Q: The target is a putative pre-16S rRNA nuclease from Pseudomonadota.

Target sequence: MLNLTMAQDTHHIHTIETVMGLDFGIAKMGIALGNTLTQTASPLMQFKMDNGKPNWDELLKLIESWQVSTIIIGLPLNVDGTASELGNRAKKFARRLKHQLEEAHRPRPIILADERLTSREAKSLAWEYGLIKSDKEPIDSIASAIMLGSWLRSGEGALLS

Starting minibinder: DLDDYVSAEEFREYYRRQYDLVERYNAVPPGDTAKEAEIKAQIFELMHAFIRLAQENGLGDAV

Predicted complex (target, then binder):
Amino acid sequence: MLNLTMAQDTHHIHTIETVMGLDFGIAKMGIALGNTLTQTASPLMQFKMDNGKPNWDELLKLIESWQVSTIIIGLPLNVDGTASELGNRAKKFARRLKHQLEEAHRPRPIILADERLTSREAKSLAWEYGLIKSDKEPIDSIASAIMLGSWLRSGEGALLS
Amino acid sequence: DLDDYVSAEEFREYYRRQYDLVERYNAVPPGDTAKEAEIKAQIFELMHAFIRLAQENGLGDAV
């Protein structure tokens, strides 16, 4: 809560926010959901993409229907930290998503998370709890869940401006 | 750290149930909005039940 209220207000300790992780792709995008209190994330679905473009109405409806407050988009960077071609397209997608949400009068913070910063703990938990056990699972939604879980624990990312 | 508040068995059960519900959610025929809403509500309820379990064990207690 803002300091301007000056209230001794305990209401914020019980605020539970749903967050969404997006693992951008040209043909499909992995979507995960998580919550800020338990800092847990789970895969939700693969979302169809047409050369990096979603059906915007469907994506915006999904975001609203799951009551998403913050969107985290993973950035695939080269090992040396330079922007990859896919990473540049992910940034373009993020800017278009921001615009679409603003046009719909439903803005949400969008955070760009460096996928190289995915924590050892998040990867270890993914193995321990069965998120990574076979290639029969949708790979993109699992990758999105791992990235989102890492972000929930670290908070590291760049707010898209 | 969340593993101070829930056991590994509780984590595995949560993810098992979450996967089951998500699979059902993705299998809903297009246009069956009542079924879609029902399964979505169950996913939210499962998330909130897991949150309550962690809170009952001390997550979010005094800083």

All structures and outcomes here come from a structure prediction model, and real binding may differ. What do the swaps Ala8→Pro and Phe11→Leu, in the binder's first helix, do?

A: They are predicted to strengthen binding greatly, making this design the running best. Ala8 grazes the target's Glu128 and Tyr129, and proline grazes only Tyr129. Leucine keeps Phe11's contact with Tyr129 but leaves the target's Thr40 to binder Tyr15, which loses its hydrogen bond to the target's Ala41 backbone. Binder Phe50 also reaches the target's Thr38. The smaller leucine may let the helices settle differently, and proline may favor the start of a helix, but neither can be credited alone.

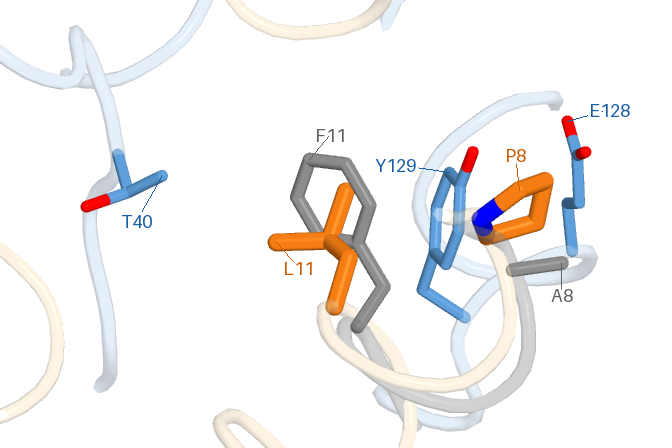
Ala8→Pro and Phe11→Leu near the target's Thr40, Glu128 and Tyr129, with old side chains gray, new ones orange and target residues blue. In every panel, a dashed line is a polar contact in that particular model; some don't hold up in repeat predictions, and the text doesn't count them.

Q: What about Lys40→Leu with Ile43→Phe, in the second helix?

A: That design is predicted to bind far worse, and the model cannot place it reliably. Both original residues lie against the target's Trp66, and Lys40 also hydrogen-bonds to its Ser65. Leucine cannot make that bond, and phenylalanine may crowd the tryptophan.

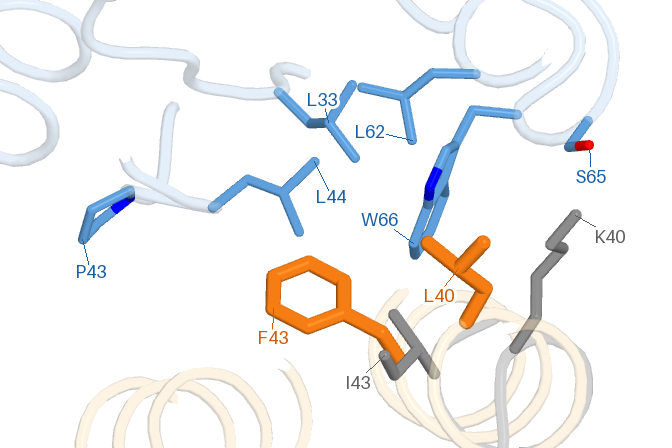
Lys40→Leu and Ile43→Phe near the target's Leu44, Leu62, Ser65 and Trp66.

Q: How does Asn26→Asp, in the first helix, fare?

A: It is predicted to impair binding severely. Asn26 hydrogen-bonds to the backbone of the target's Leu44 and touches Met45, while aspartate holds no lasting contact. The two are similar in shape, so the likely cause is replacing an amide that can donate a hydrogen bond with a charged group that only accepts them.

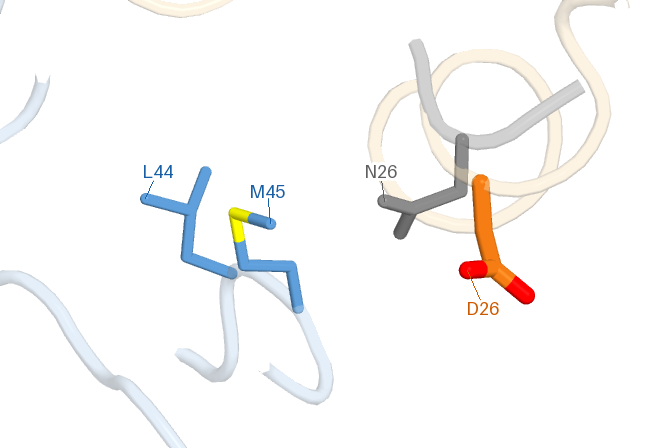
Asn26→Asp beside the target's Leu44 and Met45.

Q: And Lys40→Leu paired with Gln55→Phe, also in the second helix?

A: A much weaker binder is expected, with no dependable placement. Leucine again cannot bond to the target's Ser65, and a bulky ring replaces the glutamine resting on its Leu37. Lys40→Leu is a suspect in both pairs, though neither isolates it.

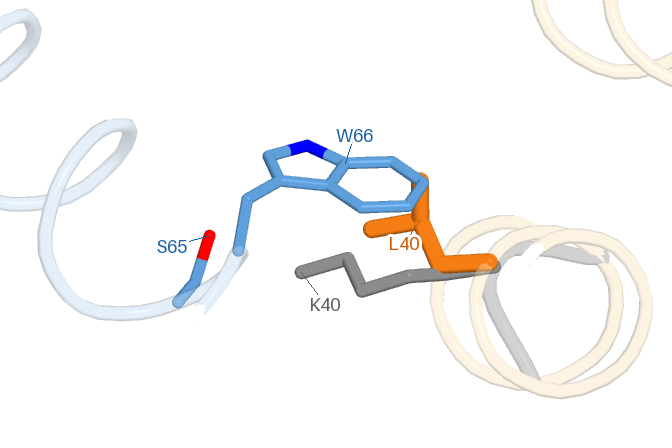
Lys40→Leu near the target's Ser65 and Trp66, with the variant laid onto the earlier design's pose.

Q: What happens with Phe50→Thr, in the second helix?

A: The design underperforms badly in silico. Phe50 lies against Thr38 in a target loop, and with threonine the binder's position becomes uncertain. A short, polar side chain probably cannot cover the same surface, and it may support the binder's own fold less well.

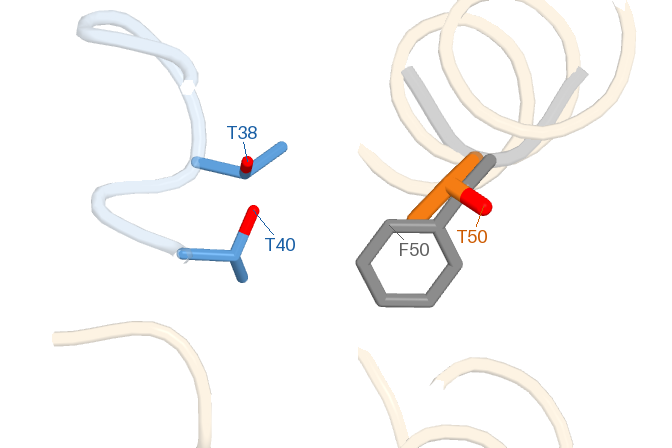
Phe50→Thr near the target's Thr38 and Thr40.

Q: Suppose Leu11→Phe restores the original residue, alongside Gln55→Glu?

A: Binding is predicted to weaken sharply. Leu11 touches the target's Tyr129 and Gln55 its Leu37, but the variant has no trustworthy arrangement to compare. The result fits a preference for leucine at 11, although a negative charge beside the hydrophobic Leu37 could also explain it.

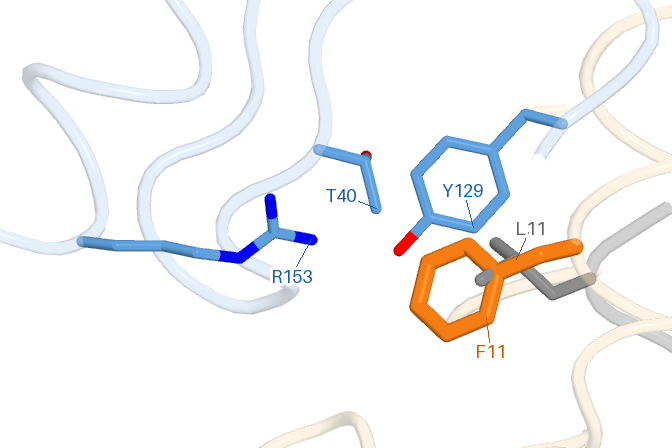
Leu11→Phe with the target's Thr40, Tyr129 and Arg153.

Q: What does Val22→Ser do in the first helix?

A: It is predicted to improve binding, and joins Pro8 and Leu11 in the running best. Valine touches the target's Pro43 and Leu44, serine only Leu44. Around it, binder Gln18 gains the target's Ser42, Tyr19 its Ile142 and Tyr25 its Met45. Binder Asn26 loses its bond to the Leu44 backbone, and Phe44 its contact with the target's Gln67. A smaller residue may let the helix sit more snugly along this target strand.

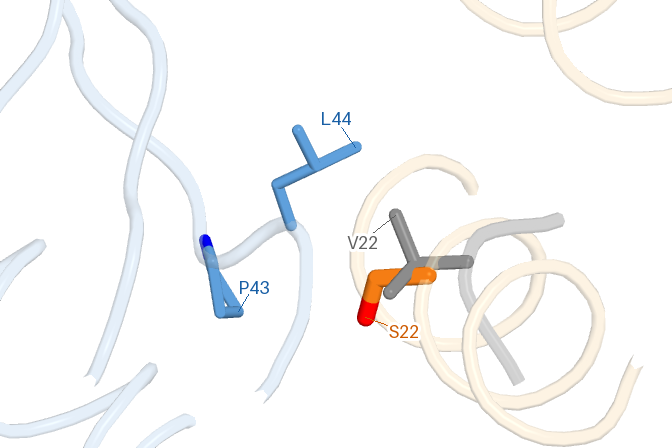
Val22→Ser beside the target's Pro43 and Leu44.

Q: How about Tyr15→Lys in the first helix, with Leu59→Trp in the tail loop?

A: This pair is predicted to bind much worse, leaving the binder without a clear position. Tyr15 spans the target's Thr40 and Tyr129, and Leu59 sits on its Leu37 and Thr38. Lysine gives up a flat ring for a flexible, charged chain, while tryptophan may be too large. Either could be responsible.

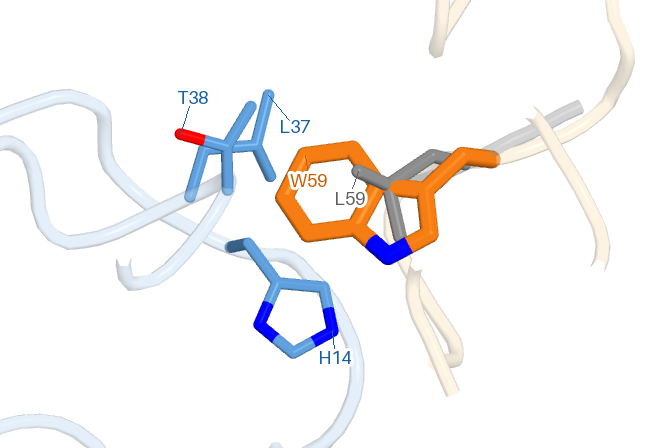
Leu59→Trp near the target's His14, Leu37 and Thr38, with the variant laid onto the earlier design's pose.

Q: What comes of Ser22→Val together with Phe44→Ala in the second helix?

A: They are predicted to weaken binding substantially. Valine regains the target's Pro43, and alanine still touches its Trp66, with far less surface than phenylalanine offers. Binder Tyr25 loses both its packing and its hydrogen bond with Trp66, and Asn26 loses the bond it makes to the target's Gln46 backbone in the running best. Valine was already less favored at 22, but the larger drop here suggests that losing Phe44 matters too.

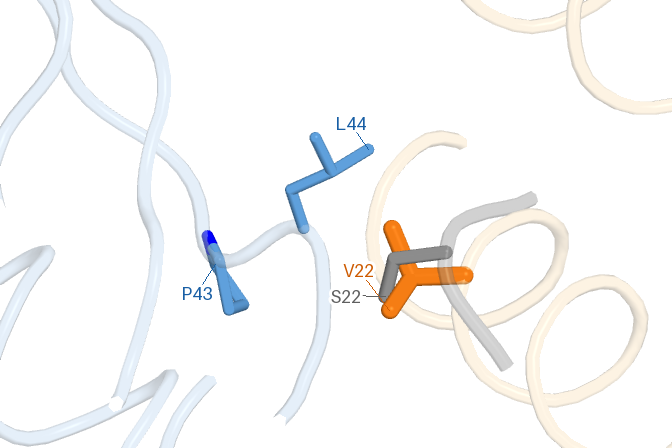
Ser22→Val beside the target's Pro43 and Leu44.

Q: And Tyr14→Leu, in the first helix?

A: The design is expected to be a far weaker binder, and its placement is unresolved. Tyr14 only brushes the target's Thr40, so its contacts do not explain the result. The ring may help hold the binder in shape.

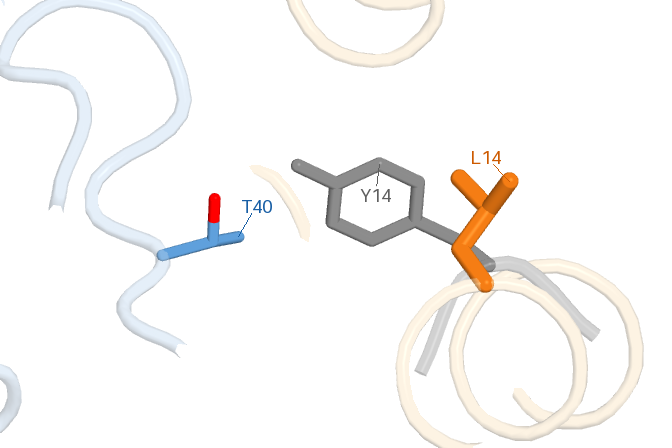
Tyr14→Leu near the target's Thr40.

Q: What about Ser22→Gln and Tyr25→Arg, a helical turn apart?

A: In silico they underperform by a wide margin, and no reliable complex emerges. Ser22 sits against the target's Leu44, while Tyr25 covers its Leu44, Met45 and Trp66 and hydrogen-bonds to the tryptophan. Arginine would bring charge into this largely hydrophobic patch, and glutamine would add length where a small residue is favored. Their effects cannot be separated.

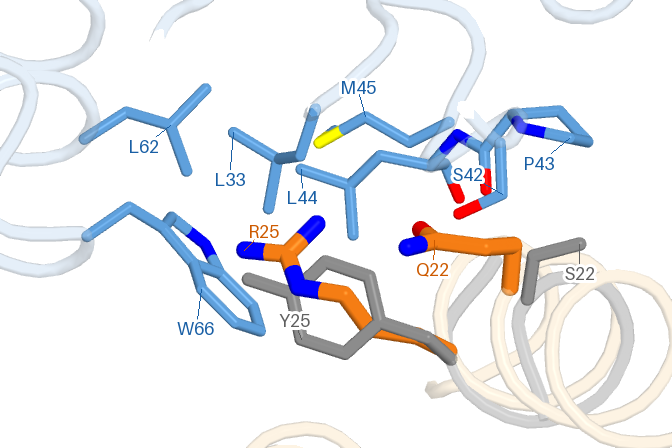
Ser22→Gln and Tyr25→Arg near the target's Pro43, Leu44, Met45 and Trp66, with the variant laid onto the earlier design's pose.

Q: How does Leu2→Phe, in the binder's opening loop, turn out?

A: It is predicted to impair binding heavily. Phenylalanine keeps leucine's contact with the target's Thr38 and adds Leu37, and binder Ser22 gains a bond to the target's Pro43 backbone. However, binder Gln18, Tyr25 and Asn26 lose their respective contacts with the target's Ser42, Met45 and Gln46. Extra bulk at this end may shift the first helix along the strand.

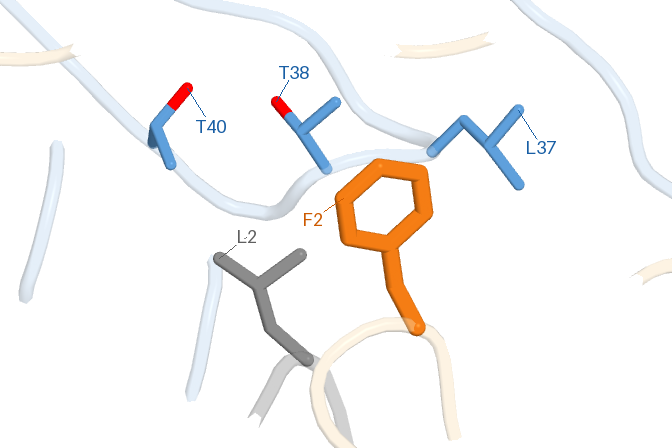
Leu2→Phe near the target's Leu37, Thr38 and Thr40.

Q: What does Ile43→Ser do?

A: The design is predicted to bind far worse. Isoleucine rests against the target's Trp66, which serine scarcely reaches. Binder Tyr25 also loses its packing and hydrogen bond there, and Asn26 leaves the target's Met45. Ile43 seems to support a hydrophobic cluster around the tryptophan that a small polar residue cannot maintain.

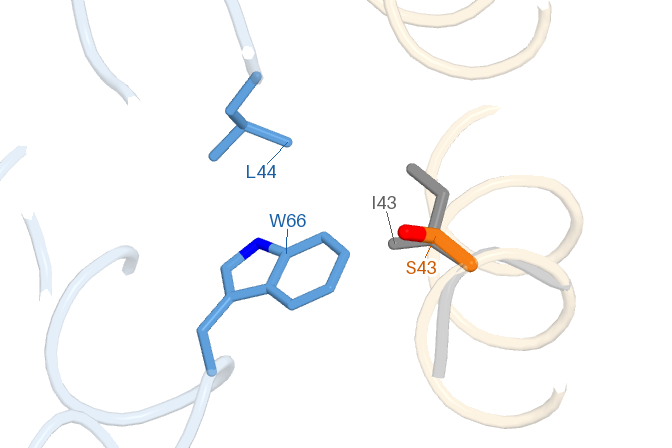
Ile43→Ser near the target's Leu44 and Trp66.

Q: And Tyr19→Trp, in the first helix?

A: A weaker binder is expected. Tyrosine touches the target's Pro43, Leu131 and Ile142. Tryptophan keeps Ile142 but trades the other two for Glu137. The larger ring apparently exchanges hydrophobic partners for a charged one, and binder Asn26 regaining its bond to the target's Leu44 backbone does not make up for it.

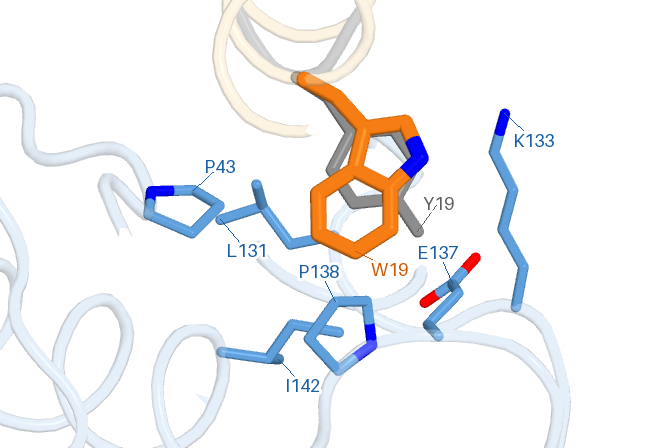
Tyr19→Trp among the target's Pro43, Leu131, Glu137 and Ile142.

Q: What happens when Tyr15→Glu accompanies Gln18→Ser, a turn further along?

A: The pair underperforms in silico. Glutamate hydrogen-bonds to the target's Tyr129 and still lies against it, but gives up Thr40. Serine replaces Gln18's packing on the target's Ser42 with a hydrogen bond, and binder Tyr19 gains Tyr129 as Arg12 loses it. The new bonds may not repay the lost surface, since polar groups must shed water to form them.

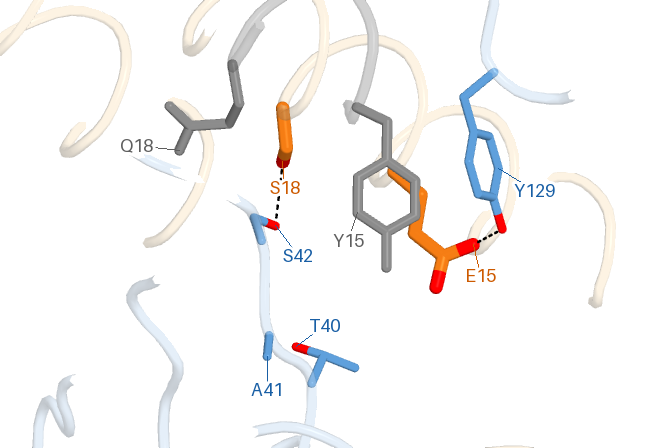
Tyr15→Glu and Gln18→Ser near the target's Thr40, Ala41, Ser42 and Tyr129.

Q: How does Ile51→Trp, in the second helix, fare?

A: Binding is predicted to weaken greatly. Isoleucine sits on the target's Ile16 and Asn35. Tryptophan keeps Ile16, loses Asn35 and spreads to Ile13, Leu37 and Thr38, while binder Gln55 and Leu59 both lose Leu37. The big ring appears to displace its neighbors from that target loop.

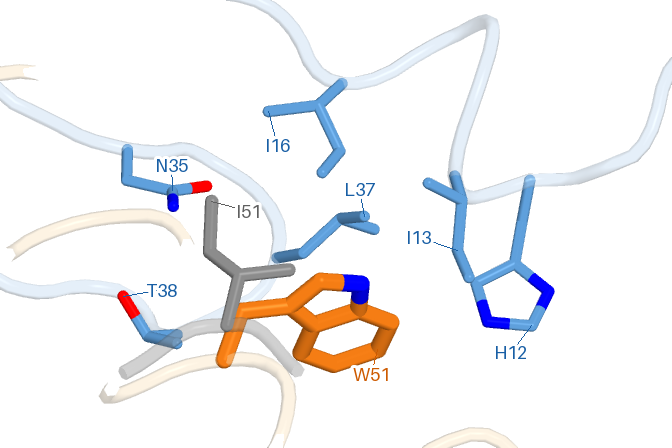
Ile51→Trp among the target's Ile13, Ile16, Asn35, Leu37 and Thr38.

Q: What about Tyr15→Phe with Leu59→Tyr?

A: They are predicted to impair binding severely. Phenylalanine keeps the target's Thr40 and Tyr129 and adds Leu131. Tyrosine keeps the target's Leu37 and Thr38 and adds a hydrogen bond to the Leu37 backbone. Elsewhere, binder Met47 takes over the target's Asn35 from Ile51. These contacts do not account for the drop, and neither swap can be singled out.

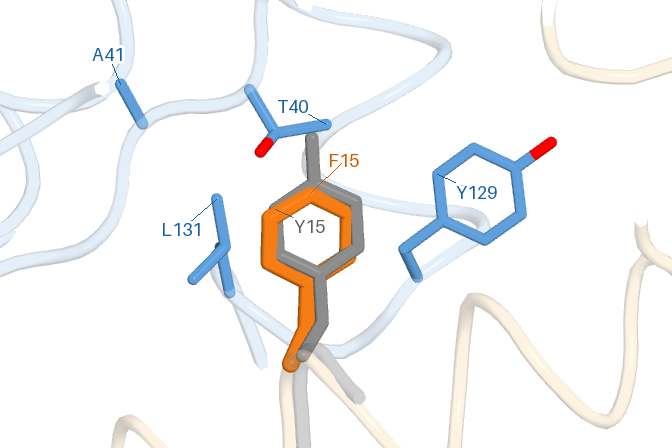
Tyr15→Phe near the target's Thr40, Ala41, Tyr129 and Leu131.

Q: And Arg12→Tyr in the first helix, with Ala54→Asn in the second?

A: That design is predicted to bind worse. Tyrosine preserves Arg12's contact with the target's Tyr129 but cannot form its salt bridge with Glu128. Asparagine rests on the target's Thr38, which alanine only skims. The lost charge pair is a plausible cause, though the asparagine may contribute.

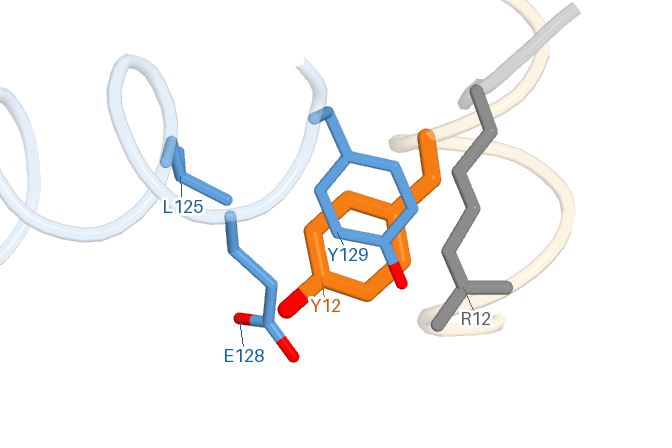
Arg12→Tyr near the target's Leu125, Glu128 and Tyr129.

Q: Which design is best overall?

A: The one carrying Ala8→Pro, Phe11→Leu and Val22→Ser. It is predicted to bind far better than the starting design, and the model is confident in its interface.

Final sequence: DLDDYVSPEELREYYRRQYDLSERYNAVPPGDTAKEAEIKAQIFELMHAFIRLAQENGLGDAV

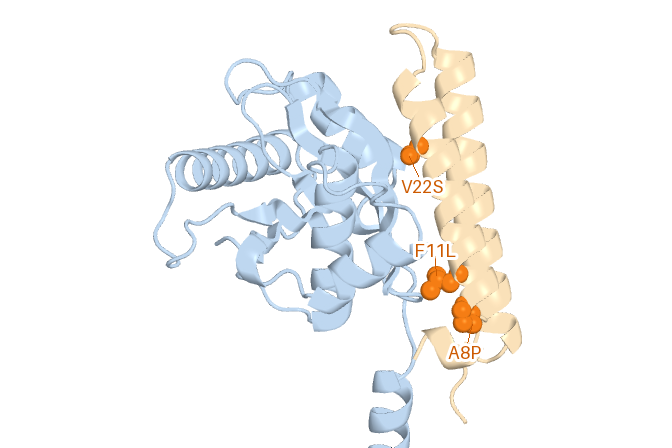
The whole final complex, with the target pale blue, the binder pale orange and side chains that differ from the start as orange spheres.

Q: What does this target want from a binder?

A: The predictions favor a hydrophobic cluster around the target's Trp66, made of binder Tyr25, Ile43 and Phe44, with Lys40 bonding to the target's Ser65. Along the target strand from Ser42 to Gln46, they favor a small serine at binder position 22 and an amide at 26 that can bond to the backbone, with Gln18 and Tyr19 nearby.

Near the target's Tyr129, the favored binder has Leu11, accompanied by Pro8, along with Tyr15 and a positive Arg12 facing the target's Glu128. At the target's Leu37 and Thr38 loop, it has Phe50, Gln55 and medium-sized aliphatic residues at 2, 51 and 59. Tyr14 is favored too, despite its slight contact. Support for Pro8, Leu11, Arg12, Tyr15, Gln18, Tyr25, Lys40, Phe44, Gln55 and Leu59 comes only from paired swaps, so their individual roles are less certain.

The predictions argue against larger rings at binder positions 2, 19 and 51, small polar residues at 43 and 50, and aspartate at 26. Added contacts or hydrogen bonds are not enough to improve predicted binding, especially when neighboring residues lose their hold.